Interviewer: The target is a DUF29 family protein from Cytophagia, possibly just one domain of it: MEELEALRKMIKDHDYSAALTLIDEMGEMGQKAIRNQIYSLIKVLLLHLMKQQAEERTTRSWDLSIANAIDQINATNARNNARSRYIAEDELSELIEKAYAIALKNASAEAFGGALSEKEFAKHLDPTRVKKEALDLILNYES

The starting minibinder is: MITKKEAYRFYASEDVTEEEREEYYKLNIKPRQKALKSGSKEDLKEYKKSTKKFLKLARERIKELRAQ

Here is the predicted structure of the unmutated complex.
Amino acid sequence: MEELEALRKMIKDHDYSAALTLIDEMGEMGQKAIRNQIYSLIKVLLLHLMKQQAEERTTRSWDLSIANAIDQINATNARNNARSRYIAEDELSELIEKAYAIALKNASAEAFGGALSEKEFAKHLDPTRVKKEALDLILNYES
Amino acid sequence: MITKKEAYRFYASEDVTEEEREEYYKLNIKPRQKALKSGSKEDLKEYKKSTKKFLKLARERIKELRAQ
């Protein structure tokens, strides 16, 4: 990895200011990758919660998708010993807010056999409830 | 003893009957949705109570399957 070789050289050259900057940049890249991965999983989670709420039922397929999504979100967000998290609750809430519109569009194409427009489908949902449900499931998964 | 993780994964499995899935919806999914919509003390209390019952039922069913 070129960044690690550059970091090694900076340490050997006693350029500690450059080394600290590179460490910060590598940390930011890792955080961004984790955030993007969790964001994709949040879209899947929201889609299936929307279907449960709108159709007032559940299926094995939806239960599996939800369980897998929250498991993968928590696994991706766990640090070394799973005691700390890469992204905190407030950032998870922000990702949920950001993902809502895309999830709504995708869910509307699937729910009720695709019979409703996005606008009609949205009338079956309480956005605040869907977002709170997603956050609750992510945060309380292991309790 | 059983975590929510274990319960959610159980209800995603093929071991769950249609009747048990309906019960999962009634005891966990529906009360959760209601409590998060209203935010009322009564709905939150009912959600907590239903969750305890949900986890107990899941634990007992998993125990039965492991004993087979």

Designer: All structures and effects discussed here come from a prediction model, and real binding may differ.

Interviewer: What does E14→K do, in a loop of the binder?

Designer: Predicted binding is essentially unchanged. Lysine gives up the salt bridge with the target's R60 but still rests against that residue, so the bridge seems dispensable. The starting design remains the parent sequence.

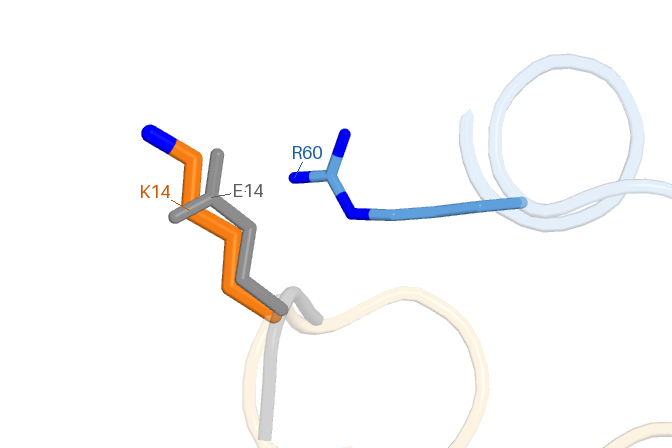
E14→K beside target R60, with the old side chain gray, the new one orange and target residues blue. Here and below, any dashes link polar atoms that lie close in one sampled model; the text goes by what most predictions agree on, which may be fewer bonds.

Interviewer: And Y11→R, in the binder's first helix?

Designer: It is predicted to impair binding. Tyrosine only grazes target D63, whereas arginine forms a salt bridge with it. However, binder Y24 loses D63, binder K4 loses its backbone hydrogen bond to target S143, and binder R21 ends up near the like-charged target R60. The new bridge may cost more than it brings.

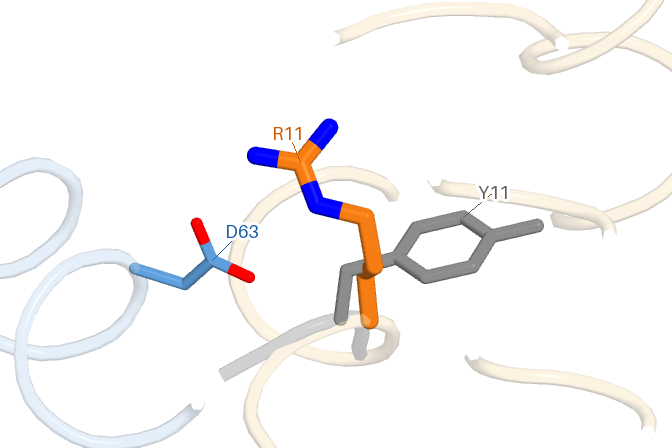
Y11→R with target D63.

Interviewer: What about K5→Y, in the same helix?

Designer: This mutant is a far poorer predicted binder, with no reliable placement on the target. The lysine pairs with target D71, lies against target Y141 and hydrogen-bonds to it backbone to backbone. Tyrosine is bulkier and uncharged, which probably suits this acidic neighborhood badly.

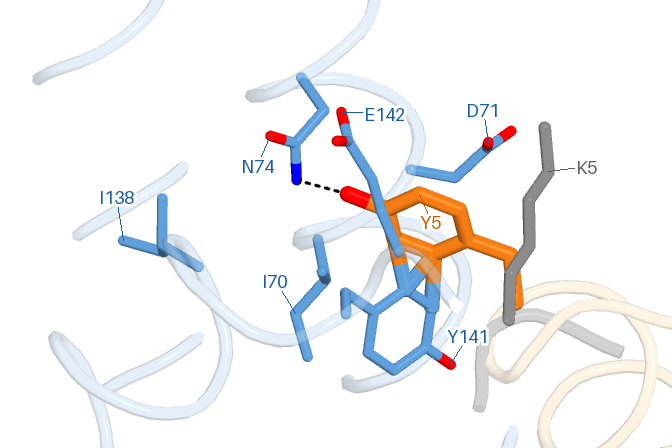
K5→Y with target I70, D71, Y141 and E142.

Interviewer: How does R32→W fare, in the second helix?

Designer: It is predicted to be severely damaging. Arginine lies along target E133 and L137 and forms a salt bridge with E133. Tryptophan offers a greasy surface but no charge, and the model finds no convincing complex.

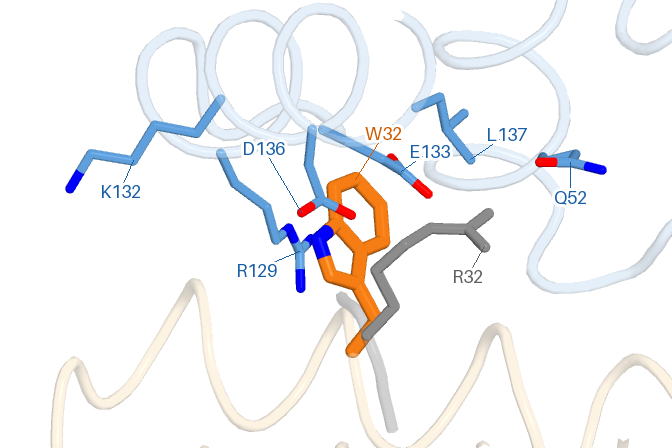
R32→W overlaid on the parent's pose, with target E133 and L137.

Interviewer: What happens with K5→V + K37→W?

Designer: Predicted binding is greatly reduced. Valine touches target I70 and Y141 but lacks the lysine's salt bridge and backbone hydrogen bond. In the second helix, tryptophan removes a like-charge encounter with target R129 and lies against R129 and D126. Binder K4 also loses its bond to target S143. The lost polar contacts may outweigh the new packing, though the two mutations cannot be judged separately.

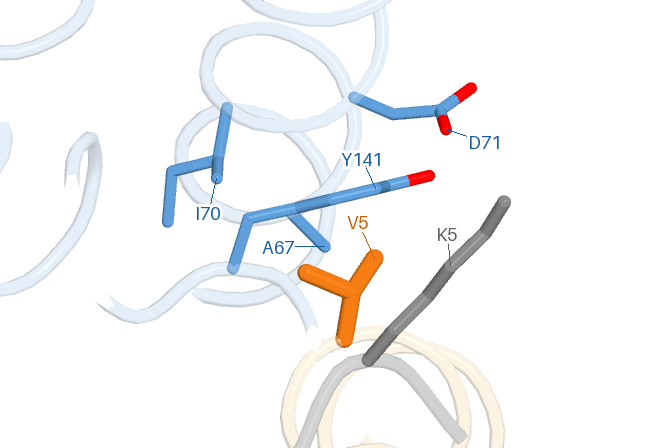
K5→V with target I70, D71 and Y141.

Interviewer: And R32→Y?

Designer: Tyrosine is predicted to be highly deleterious, leaving no dependable binding pose. Like tryptophan, it cannot form the salt bridge with target E133, which suggests this position needs positive charge or flexibility more than a ring.

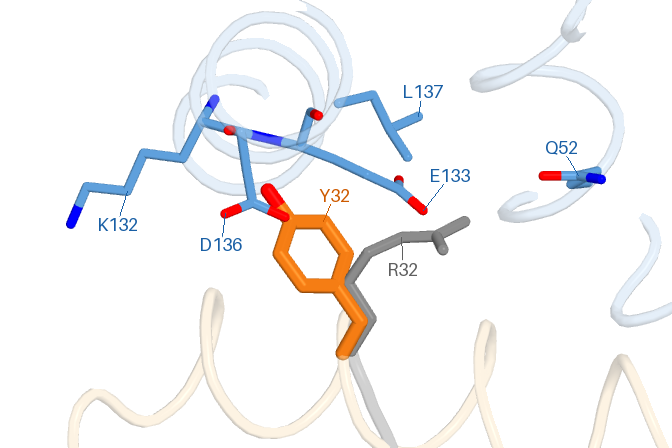
R32→Y overlaid on the parent's pose, with target E133 and L137.

Interviewer: What comes of Y11→F + I29→A?

Designer: The pair is predicted to impair binding severely, and the docking becomes uncertain. Phenylalanine removes only a hydroxyl from a marginal contact with target D63. Alanine removes most of a second-helix side chain that nestles against target Q52 and T58. That looks the likelier cause, but neither mutation appears alone.

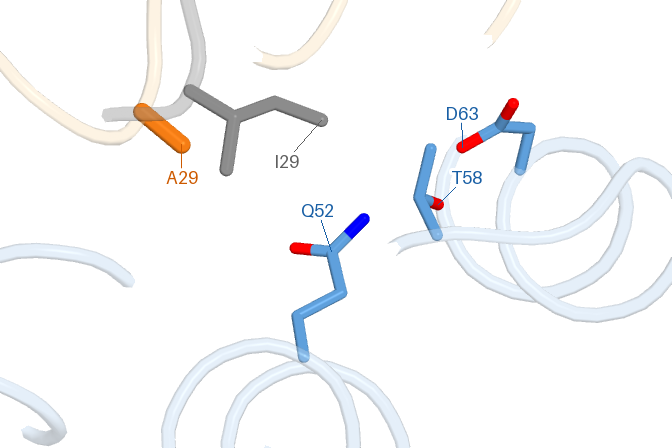
I29→A overlaid on the parent's pose, with target Q52 and T58.

Interviewer: How about Y8→A + R9→P, both in the first helix?

Designer: Predicted binding falls sharply, with no trustworthy pose. Y8 covers a hydrophobic patch formed by target I70, L137 and Y141, which alanine is too short to fill. R9 only brushes target N68, D71 and Y141, but proline tends to break helices. Either change could be responsible.

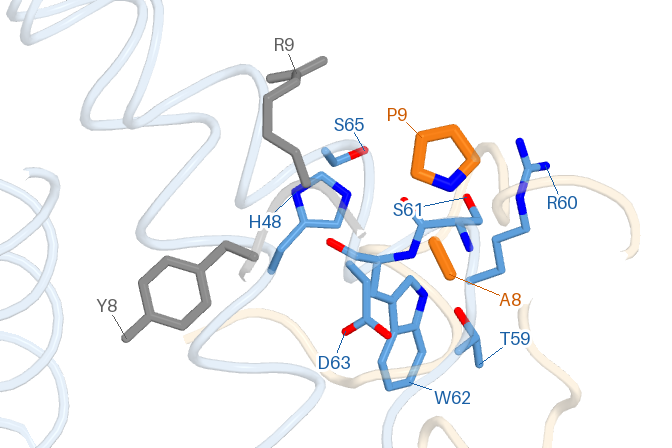
Y8→A + R9→P overlaid on the parent's pose, with target R60, W62 and D63.

Interviewer: What does R21→K do, in the second helix?

Designer: Although it keeps the charge, it is predicted to be very damaging, and the binder has no clear placement. Arginine runs along target T58, T59 and R60 and forms a salt bridge with D63. Its reach and flat guanidinium group, which can donate several hydrogen bonds, probably matter as well as its charge.

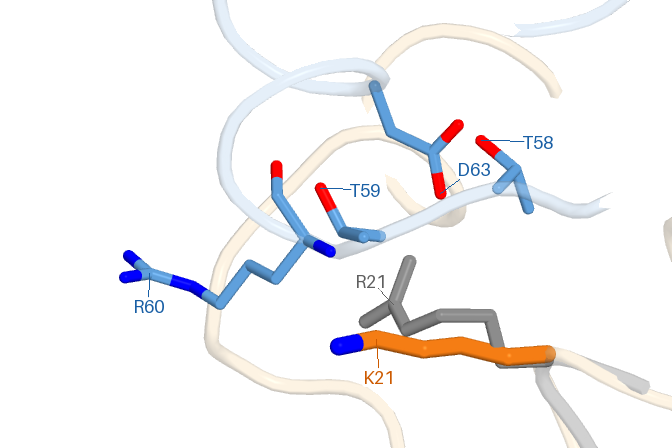
R21→K overlaid on the parent's pose, with target T58, T59, R60 and D63.

Interviewer: And Y8→I + Y11→R?

Designer: This is a poorer predicted binder. Isoleucine touches target A67 and Y141 but misses I70 and L137. Arginine again pairs with target D63, and binder Y24 again loses that contact. The bonds from binder E14 to target R60 and binder Y47 to target D136 also disappear. Since Y11→R is unfavorable by itself, the isoleucine's share is unclear.

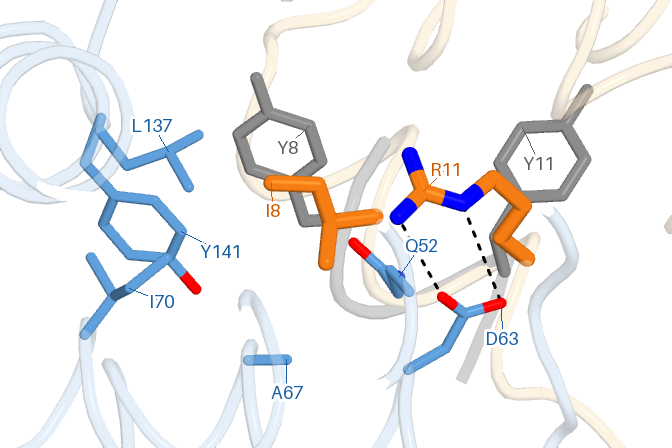
Y8→I + Y11→R with target D63, A67, I70, L137 and Y141.

Interviewer: What about A12→G, in the first helix?

Designer: It is predicted to be strongly deleterious, with no credible complex. Alanine sits against target D63 and L64 while its backbone hydrogen-bonds to target R60. Glycine removes the methyl group and may also loosen the helix.

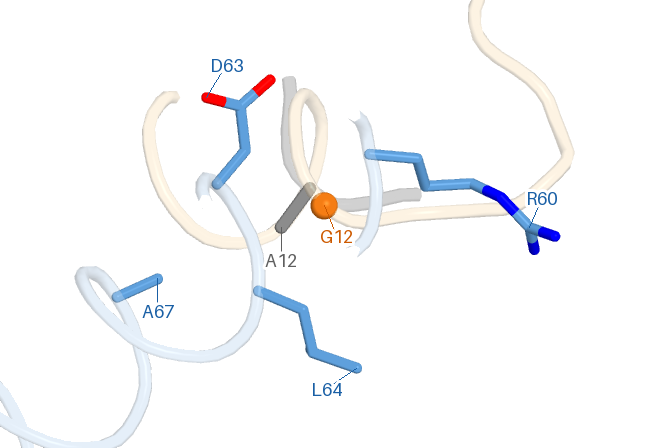
A12→G with target R60, D63 and L64.

Interviewer: And A12→Y + Y25→K?

Designer: Together they are predicted to impair binding greatly, and no pose is well supported. Tyrosine may be too large for the alanine's niche. In the second helix, Y25 lies against target E56 and R57 and hydrogen-bonds to the E56 backbone. Lysine removes that ring and could bring positive charge near R57. The effects cannot be separated.

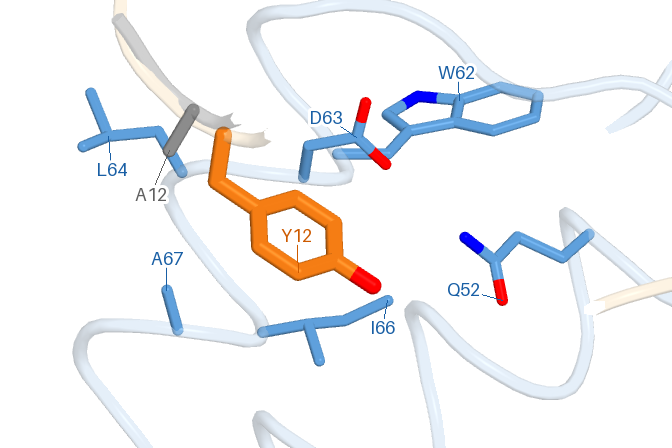
A12→Y overlaid on the parent's pose, with target D63, L64 and A67.

Interviewer: How does Y25→G turn out?

Designer: Predicted binding is much reduced, and the placement is unreliable. Glycine offers neither ring nor hydroxyl to the target loop at E56 and R57, and it favors helices poorly. Lost contact and added flexibility could both contribute.

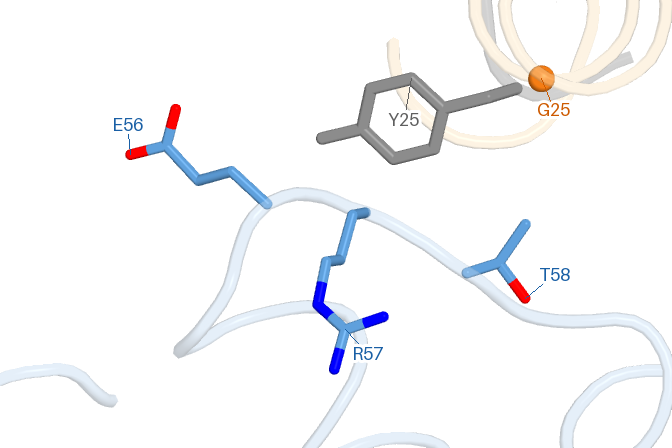
Y25→G with target E56, R57 and T58.

Interviewer: What does L36→F do, in the second helix?

Designer: It is predicted to improve binding. Leucine touches target K132 and E133, and phenylalanine keeps these while extending to R129 and D136. Charged side chains have hydrocarbon stems, and the broader ring probably covers them more fully. This mutant becomes the parent sequence.

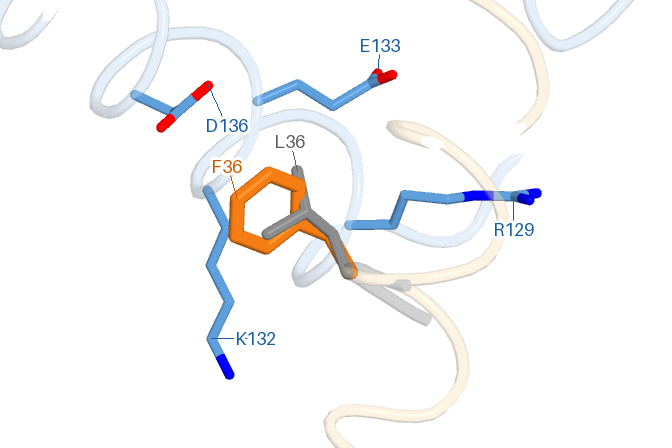
L36→F with target R129, K132, E133 and D136.

Interviewer: On that background, what about E14→K + R59→E?

Designer: The combination is predicted to be beneficial. K14 loses the salt bridge and only skims target R60. Binder position 59, in the third helix, has no lasting target contact with either side chain. Binder K4 gains a contact with target N140, but the contacts hardly explain the result. E14→K was neutral on the starting design, so the benefit may come from R59→E or the pairing. Both join the parent sequence.

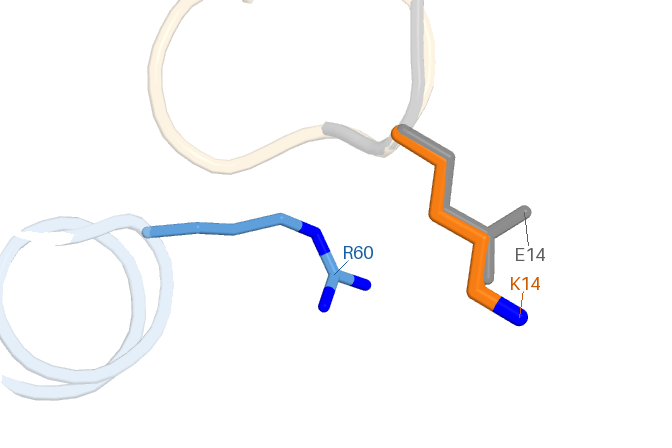
E14→K with target R60.

Interviewer: And K5→Q?

Designer: This mutant is a poorer predicted binder. In the current parent, the lysine's salt bridge is with target E142. Glutamine keeps the packing and backbone bond with target Y141 and hydrogen-bonds to D71, but it loses that bridge. Binder K4 also shifts its packing from target N140 to S143. All the replacements at position 5 remove positive charge, which suggests the charge matters.

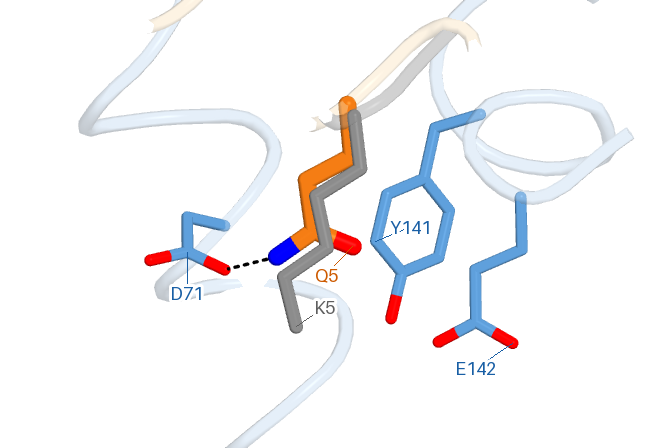
K5→Q with target D71, Y141 and E142.

Interviewer: Which design comes out best overall?

Designer: The one carrying E14→K + L36→F + R59→E. It is a far better predicted binder than the start, and its interface is modelled with confidence.

Its sequence is: MITKKEAYRFYASKDVTEEEREEYYKLNIKPRQKAFKSGSKEDLKEYKKSTKKFLKLAEERIKELRAQ

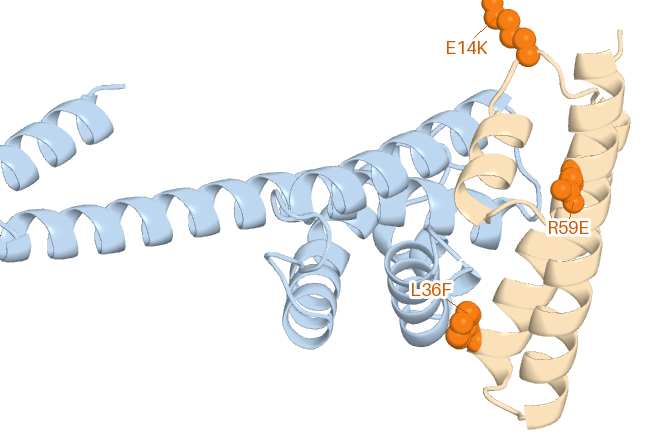
The final complex, with the target pale blue, the binder pale orange and the side chains that differ from the start as orange spheres.

Interviewer: What does this target want from a binder?

Designer: The predictions favor well-placed positive charges facing its acidic residues: lysine at binder position 5 for D71 or E142, arginine at 21 for D63, and arginine at 32 for E133. They also favor close packing, with a small alanine at binder position 12 against target D63 and L64, tyrosine at 25 against the E56 loop, and phenylalanine at 36 across the target helix from R129 to D136. Binder Y8 and I29 seem worth keeping, though they change only in double mutants.

The predictions argue against uncharged residues at binder position 5, aromatic rings at 32, lysine at 21, and glycine at 12 or 25. They also disfavor arginine at 11, where an extra salt bridge comes at the expense of existing contacts.